Interviewer: On one helix of this target, an aspartate sits among leucines, so a binder meets negative charge and greasy surface side by side. The target is a nucleoside 2-deoxyribosyltransferase domain-containing protein from unclassified Crossiella, and the binder is a 76-residue minibinder. Here are the two chains we start from.
Target sequence: MRVLHCPDPVESVTSGPRLFLAGPSPRNSTASWRDEACAHLRKVQFAGVVLHPQSRPGEPAVPVEVQLRWDWQAGAHADAIVFWIPRVLPELPGLTSNFEFGLWARSGKAVLGAPPEAAEMAYLRGTAELFGVPQAETLPDALDQALLVLAA
Starting binder sequence: MKVGKPKLSEKDKQKLIDMAKKHNKKRLYAIIVDKKTGEEYYALTQIEFDKDGNALKMTIASFAPENVKIKSIKVE

Computed backbone of the complex, before any changes:
Amino acid sequence: MRVLHCPDPVESVTSGPRLFLAGPSPRNSTASWRDEACAHLRKVQFAGVVLHPQSRPGEPAVPVEVQLRWDWQAGAHADAIVFWIPRVLPELPGLTSNFEFGLWARSGKAVLGAPPEAAEMAYLRGTAELFGVPQAETLPDALDQALLVLAA
Amino acid sequence: MKVGKPKLSEKDKQKLIDMAKKHNKKRLYAIIVDKKTGEEYYALTQIEFDKDGNALKMTIASFAPENVKIKSIKVE
């Protein structure tokens, strides 16, 4: 398994499968849900490329313009997209993730993941139902559903 | 790099179907083995059933090569 971090060029990955780990990034955290996601993917022997929107450990966060362009490229080049949105208001609002889910909901490659207690998810879950987006209530299940998308 | 397309025997497919029905699940994990090398792989399987309980489609997500057999099935 390879992990490509922002801002490394997404277009440099020319073969798949490519899995984009979309969703809000925790502030002031030494661990992120993406660490757990990568651990699960290694356990199930995912041999593709993880498109990881957070900078490498010890590297600074990129400017918003750079992040925006990178996220767009990641969504466009990905073979599957996991949206993990563990929204907690006000600390983890995930507003950008709402927007990105709207962009990719009809792509056939998105999975919507959120714990049952995640705040303000009704519109996103309703959208997922309308467009047949697979849904999950745990991060491992969201990742497994994305692996099934890659295999389809 | 491309995802492998492991091909299970009809007997091994039936093992997955039977286990899925026994536990009332659509998704199962398996350990599958390359018959040539003995190398083990995880396989995530999903089975679509019709209203009568017949298997319509099986999707197998794995990086295993084509010629494999089931070593074990996990139900969780």

Interviewer: That aspartate is Asp144. What surrounds it, and how does the starting binder meet it?

Designer: First, a caution: every structure and every verdict on binding here is computed, and none is measured. In the model, Asp141, Asp144, Gln145, Leu147 and Leu148 of the target lie along one helix, and a loop with Pro17 and another with Gln45, Phe46 and Ala47 complete the site. The binder lays three strands and some loop residues on it. Its Arg27 pairs with Asp141, its Tyr29 hydrogen-bonds to Asp144, its Leu44, Gln46, Thr59 and Ala61 cover the leucines, and its Tyr42 and Phe63 face the loops.

Interviewer: The first round changes asparagine 67 to aspartate, in a binder loop. Would you be able to tell me whether that damages the interface?

Designer: No, binding likely holds, at about the level of the parent, which stays the starting design. Neither Asn67 nor Asp67 has a steady contact with the target. The new negative charge probably matters little because it sits away from the interface. Small shifts appear elsewhere, with Tyr42 gaining contact with the target's Gln45 and Thr59 losing Ala151.

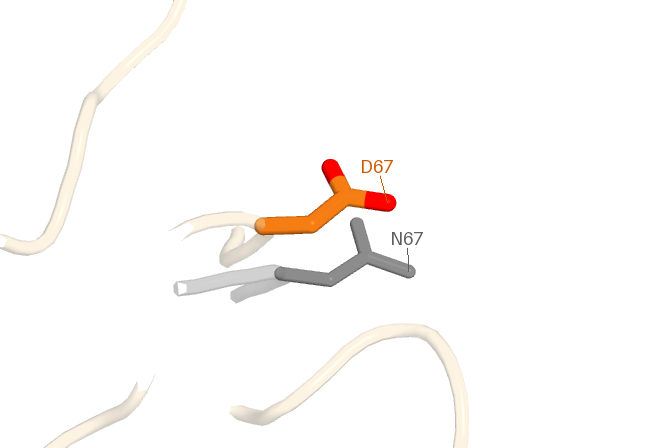
Asparagine 67 to aspartate, with the old side chain in gray and the new one in orange; no target residue, which would be blue, is close enough to be drawn. These views use one predicted model apiece and draw its polar contacts as dashes; the text goes by what most predictions agree on, which may be fewer bonds.

Interviewer: Next is tyrosine 41 to phenylalanine, on the binder's second strand. Describe the predicted consequence.

Designer: None. The parent stays as it is. Tyr41 only grazes the target's Gln45, and Phe41 does the same. The change removes a hydroxyl that has no recorded bond to the target, so there is probably little to lose.

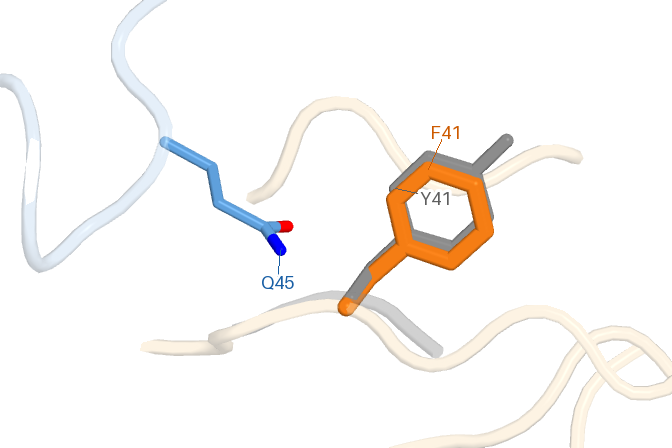
Tyrosine 41 to phenylalanine, drawn with Gln45 of the target.

Interviewer: Further along that strand, glutamine 46 lies against the target's Leu148. Judge the change of glutamine 46 to tyrosine: does binding drop?

Designer: Yes, it is predicted to drop, so the parent keeps its glutamine. Tyr46 still rests on Leu148, and the listed contacts don't show what goes wrong. Tyrosine is much bulkier than glutamine, and a poorer fit is one possible reason.

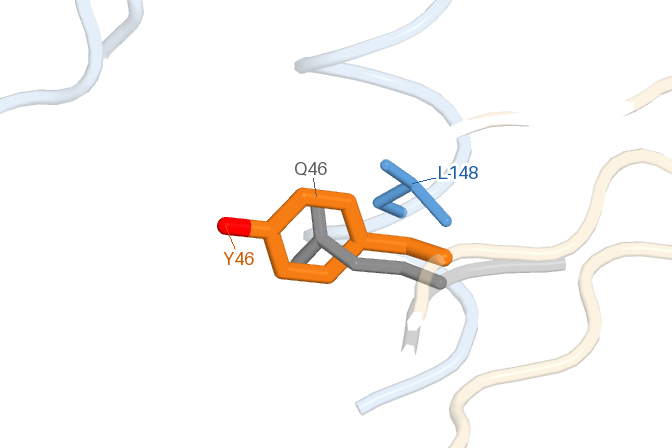
Glutamine 46 to tyrosine, drawn with Leu148 of the target.

Interviewer: Leucine 44, also on the second strand, touches the target's Asp144 and Leu148. True or false: with leucine 44 to valine, the binder no longer binds as well as the parent.

Designer: False; it is predicted to bind about as well, though no better, so the parent is still the starting design. Val44 keeps both contacts, and the binder's Arg27 picks up the target's Gln145. Valine is smaller but still nonpolar, which is probably enough to hold this patch.

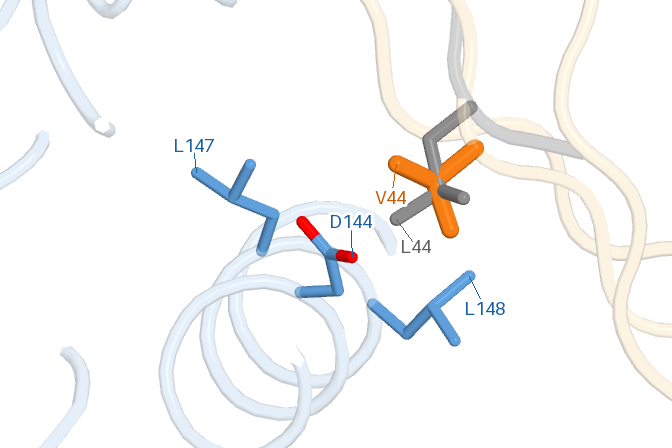
Leucine 44 to valine, drawn with Asp144, Leu147 and Leu148 of the target.

Interviewer: Now the first strand, where arginine 27 forms a salt bridge with the target's Asp141 and lies on Leu148. Would you be able to tell me whether arginine 27 to lysine damages the interface?

Designer: No, it likely benefits binding, and this version becomes the new parent. Lys27 keeps the salt bridge with Asp141 and adds one with Asp144, while the contact with Leu148 goes. Pairing one positive charge with two negative ones is a likely part of the gain. Other contacts move too: Leu44 reaches the target's Leu147, Gln46 hydrogen-bonds to Gln145, Tyr42 touches Gln45, and Thr59 loses Ala151.

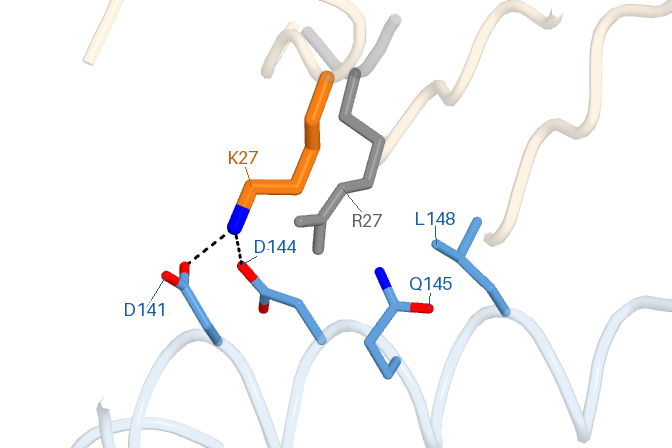
Arginine 27 to lysine, drawn with Asp141, Asp144, Gln145 and Leu148 of the target.

Interviewer: If lysine suits position 27, try it on the third strand, where alanine 61 sits against the target's Leu147 and Leu148. What is the predicted consequence of alanine 61 to lysine?

Designer: Decline, and a large one. The parent keeps Ala61. With Lys61 the model no longer settles on a dependable way for the two proteins to dock, so there are no new contacts to interpret. The likely problem is a long, charged side chain where a small nonpolar one had faced two leucines.

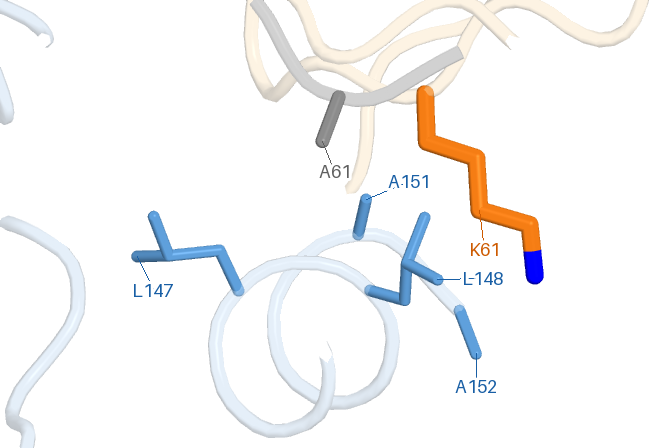
Alanine 61 to lysine, drawn with Leu147, Leu148, Ala151 and Ala152 of the target.

Interviewer: Back to leucine 44, which in the current parent touches Asp144, Leu147 and Leu148 of the target. Judge leucine 44 to glycine: does binding drop?

Designer: Yes, it is predicted to drop a long way, and the parent is unchanged. Again the model gives no docked arrangement it can stand behind. Glycine has no side chain to cover the target's leucines, which probably explains much of the fall. Valine, which did keep a nonpolar side chain here, held level in the earlier background.

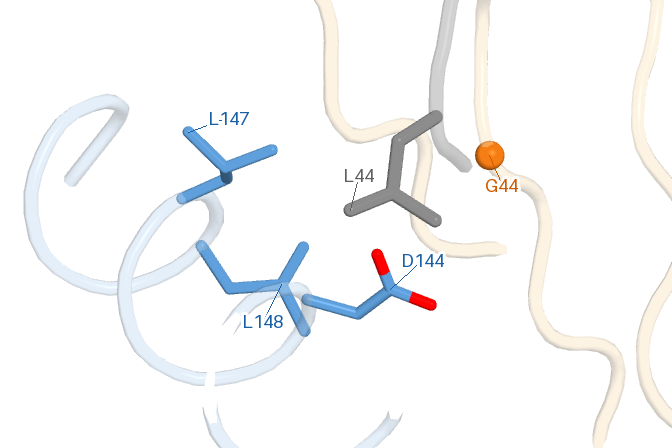
Leucine 44 to glycine, drawn with Asp144, Leu147 and Leu148 of the target.

Interviewer: Glutamine 46 now has a hydrogen bond to the target's Gln145 as well as its contact with Leu148. True or false: with glutamine 46 to threonine, the binder no longer binds as well as the parent.

Designer: True; it is predicted to bind far less well, so Gln46 stays in the parent. Thr46 still touches Leu148, but the hydrogen bond to Gln145 is gone, and the binder's Leu44 loses Leu147. Threonine is polar too, but shorter, and it probably can't replace what glutamine does here.

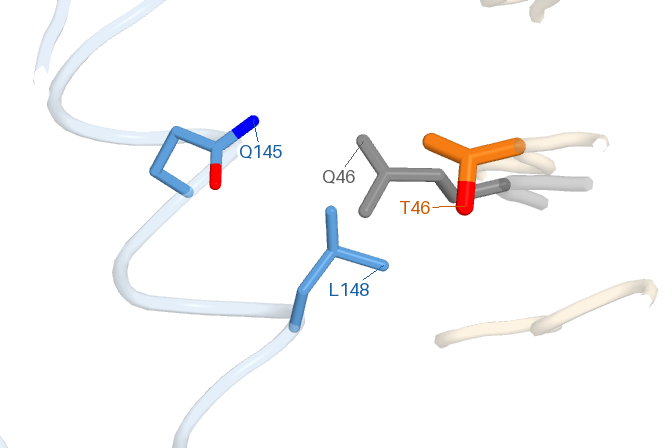
Glutamine 46 to threonine, drawn with Gln145 and Leu148 of the target.

Interviewer: Phenylalanine 63 is in a binder loop, against Pro17, Phe46 and Ala47 of the target. Would you be able to tell me whether phenylalanine 63 to valine damages the interface?

Designer: Yes, binding likely suffers, and the parent keeps Phe63. Val63 loses all three of those contacts and touches Gln45 instead. Valine is smaller and has no aromatic ring, so it probably covers less of this nonpolar pocket. Elsewhere, the binder's Val3 loses Leu150 and Ala61 loses Leu148, while Thr59 regains Ala151.

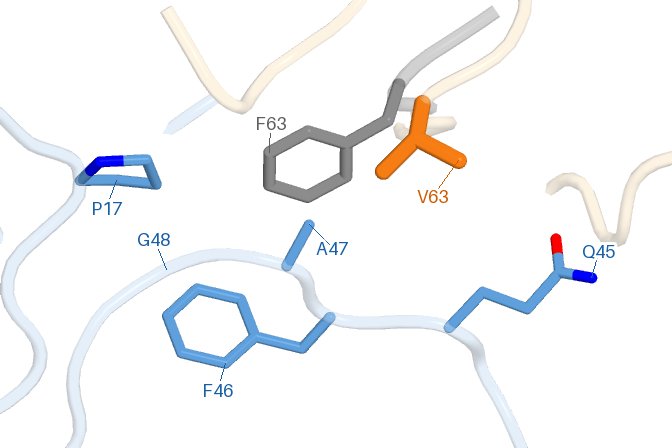
Phenylalanine 63 to valine, drawn with Pro17, Gln45, Phe46, Ala47 and Gly48 of the target.

Interviewer: At the start of the chain, methionine 1 lightly touches the target's Gly16 and Pro17. Describe the predicted consequence of methionine 1 to threonine.

Designer: None. The parent stays as it is. Thr1 has no steady contact with the target, but Met1 had little to give up, which probably explains the level result. The binder's Phe63 also gains a contact with Gln45.

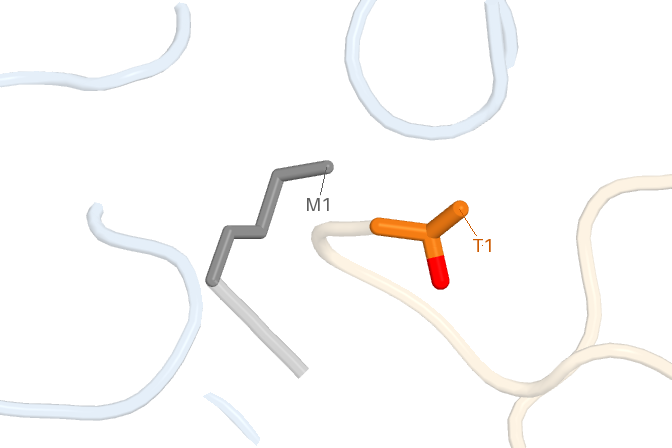
Methionine 1 to threonine, with the old binder laid onto the new pose; no target residue is close enough to be drawn.

Interviewer: Tyrosine 29, on the first strand, is the residue that hydrogen-bonds to Asp144. Judge tyrosine 29 to methionine: does binding drop?

Designer: Yes, it is predicted to drop, and the parent keeps its tyrosine. Met29 only skims the target's Val44, so both the hydrogen bond and the contact with Asp144 are lost. Methionine can't form that side-chain hydrogen bond, which is a likely part of the cost. The binder's Lys27 also loses its salt bridge with Asp144, and Tyr42 loses Gln45. A backbone hydrogen bond from the binder's Glu40 to Gln45 and a contact from Thr59 to Ala151 don't make up for it.

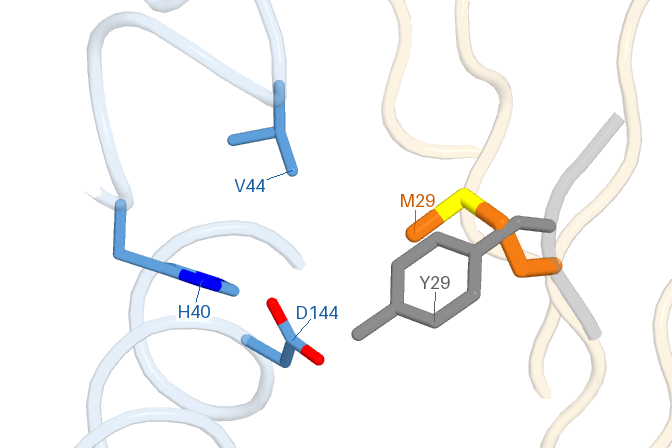
Tyrosine 29 to methionine, drawn with His40, Val44 and Asp144 of the target.

Interviewer: The same position again, stripped further. True or false: with tyrosine 29 to glycine, the binder no longer binds as well as the parent.

Designer: True; it is predicted to bind far less well, and the parent doesn't change. Gly29 has no steady contact with the target, and the binder's Leu44 loses Leu147 as well. Glycine offers neither a ring nor a hydrogen-bonding side chain, so Asp144 probably loses its partner here altogether.

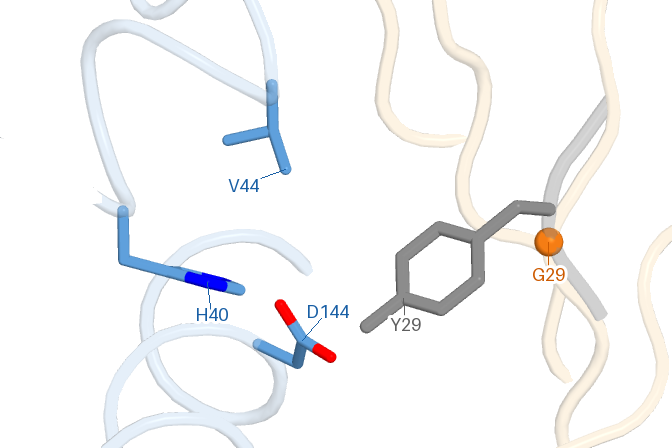
Tyrosine 29 to glycine, drawn with His40, Val44 and Asp144 of the target.

Interviewer: Another change at leucine 44, this time to methionine, which is also nonpolar. Would you be able to tell me whether it damages the interface?

Designer: Yes, binding likely suffers, so Leu44 remains in the parent. Met44 still touches Asp144 and Leu148 but gives up Leu147. Being nonpolar is apparently not enough; the shape of the side chain probably matters too, though one lost contact is thin evidence.

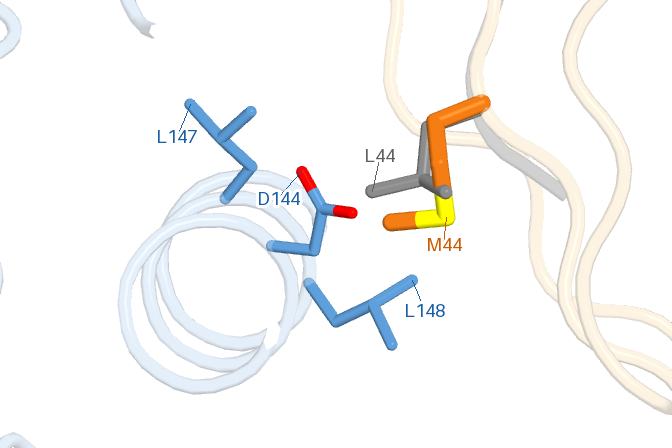
Leucine 44 to methionine, drawn with Asp144, Leu147 and Leu148 of the target.

Interviewer: Tyrosine 42, on the second strand, lies on the target's Val44 and Gln45, and its backbone hydrogen-bonds to Gln45. What is the predicted consequence of tyrosine 42 to phenylalanine?

Designer: Improvement. This version becomes the new parent, carrying Phe42 alongside Lys27. Phe42 keeps its contacts with Val44 and Gln45, although the backbone hydrogen bond is no longer seen. The tyrosine hydroxyl had no recorded bond to the target, so a less polar ring probably suits this spot better.

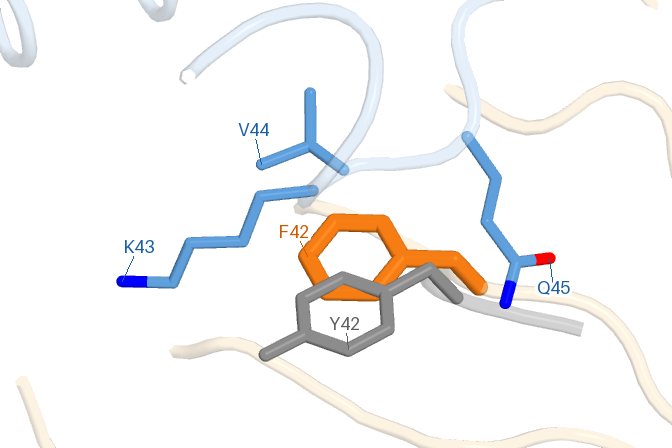
Tyrosine 42 to phenylalanine, drawn with Lys43, Val44 and Gln45 of the target.

Interviewer: Then make the same swap on the first strand. Judge tyrosine 29 to phenylalanine: does binding drop?

Designer: Yes, it is predicted to drop far below the parent, which keeps Tyr29. Phe29 still touches Asp144 and also meets Val44, but the hydrogen bond to Asp144 is gone. Here the hydroxyl had a polar partner, and losing it is the likely reason. The contacts don't explain why phenylalanine ranks this low when methionine, tried in the earlier parent, fell less.

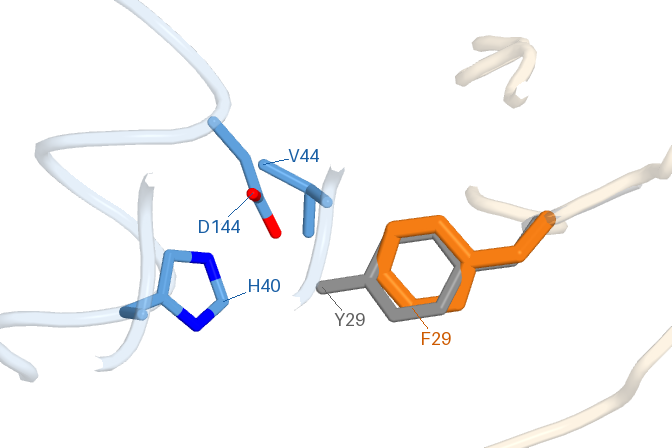
Tyrosine 29 to phenylalanine, drawn with His40, Val44 and Asp144 of the target.

Interviewer: On the third strand, threonine 59 rests on the target's Leu148. True or false: with threonine 59 to serine, the binder no longer binds as well as the parent.

Designer: False; it is predicted to bind better, and it becomes the new parent, with Lys27, Phe42 and Ser59. Ser59 itself only brushes Leu148, so the gain doesn't come from a stronger contact at that position. What appears instead is a hydrogen bond from the side chain of the binder's Lys5 to the backbone of the target's Ala151. The smaller serine may allow a slightly different fit, but that is a guess.

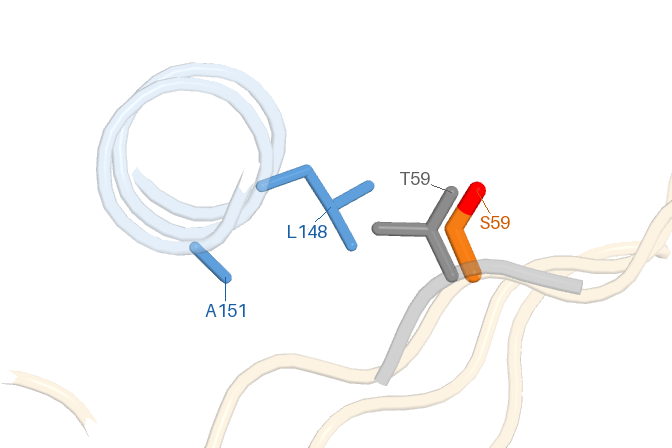
Threonine 59 to serine, drawn with Leu148 and Ala151 of the target.

Interviewer: Alanine 43 sits on the second strand, between two residues that do touch the target. Would you be able to tell me whether alanine 43 to methionine damages the interface?

Designer: No, binding likely holds, level with the parent, which stays put. Neither Ala43 nor Met43 has a steady contact with the target, so the extra bulk probably falls outside the interface. The backbone hydrogen bond from position 42 to Gln45 returns, with no predicted benefit.

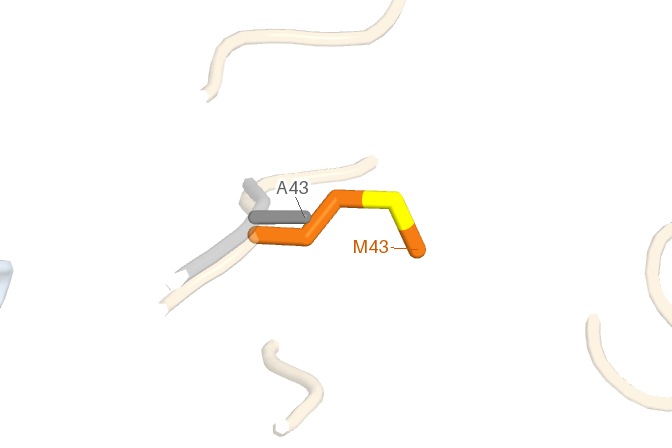
Alanine 43 to methionine; no target residue is close enough to be drawn.

Interviewer: Phenylalanine 63 once more, now to tryptophan, a larger aromatic. Describe the predicted consequence.

Designer: Decline, and a large one, so Phe63 stays. Trp63 touches the same Pro17, Phe46 and Ala47, and the backbone of Phe42 again bonds to Gln45. The contacts therefore don't explain the fall. Tryptophan's extra size may strain the fit.

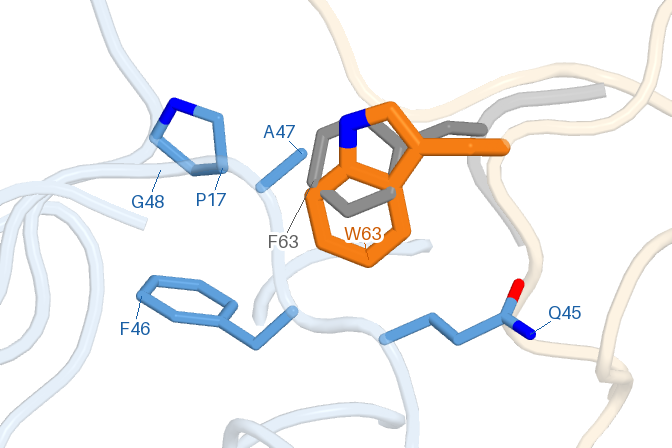
Phenylalanine 63 to tryptophan, drawn with Pro17, Gln45, Phe46, Ala47 and Gly48 of the target.

Interviewer: That is the last round. Which design stands as the best?

Designer: The parent with three changes from the start: arginine 27 to lysine, tyrosine 42 to phenylalanine and threonine 59 to serine. It is predicted to bind far better than the starting design, and its modelled interface is a confident one.
Final binder sequence: MKVGKPKLSEKDKQKLIDMAKKHNKKKLYAIIVDKKTGEEYFALTQIEFDKDGNALKMSIASFAPENVKIKSIKVE

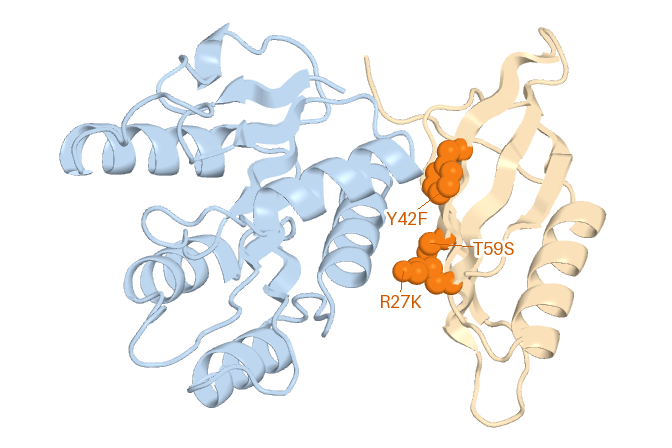
The whole final complex, with the target in pale blue, the binder in pale orange, and the side chains that differ from the start as orange spheres.

Interviewer: So what does this target want from a binder?

Designer: Facing Asp141 and Asp144, the predictions favor a positive charge at position 27, with lysine ahead of arginine, and a tyrosine at 29. Methionine, glycine and phenylalanine all lose the hydrogen bond from 29 to Asp144, and all rank lower.

Over the target's Leu147 and Leu148, they favor leucine at 44. Valine holds level in the starting background, methionine does worse and glycine far worse. Position 61 seems to want something small and nonpolar, though lysine is the only alternative tried. Glutamine at 46 outranks both tyrosine and threonine, and in the final model it bonds to Gln145 while covering Leu148.

Toward the loops, phenylalanine is favored at 42, against Val44 and Gln45, and at 63, against Pro17, Phe46 and Ala47. At 63, valine looks too small and tryptophan perhaps too large. Serine at 59 helps in the predictions, but its own contact is slight, so I would hold that lesson loosely.

Interviewer: And what should a designer avoid?

Designer: The predictions argue against putting a charge over the leucines, stripping a central side chain down to glycine, or removing a hydroxyl that has a polar partner. Tyrosine to phenylalanine is favored at 42, disfavored at 29 and neutral at 41, so what the hydroxyl faces matters more than the swap itself. The single changes tried at 1, 41, 43 and 67 make little predicted difference, which fits how little those residues touch the target.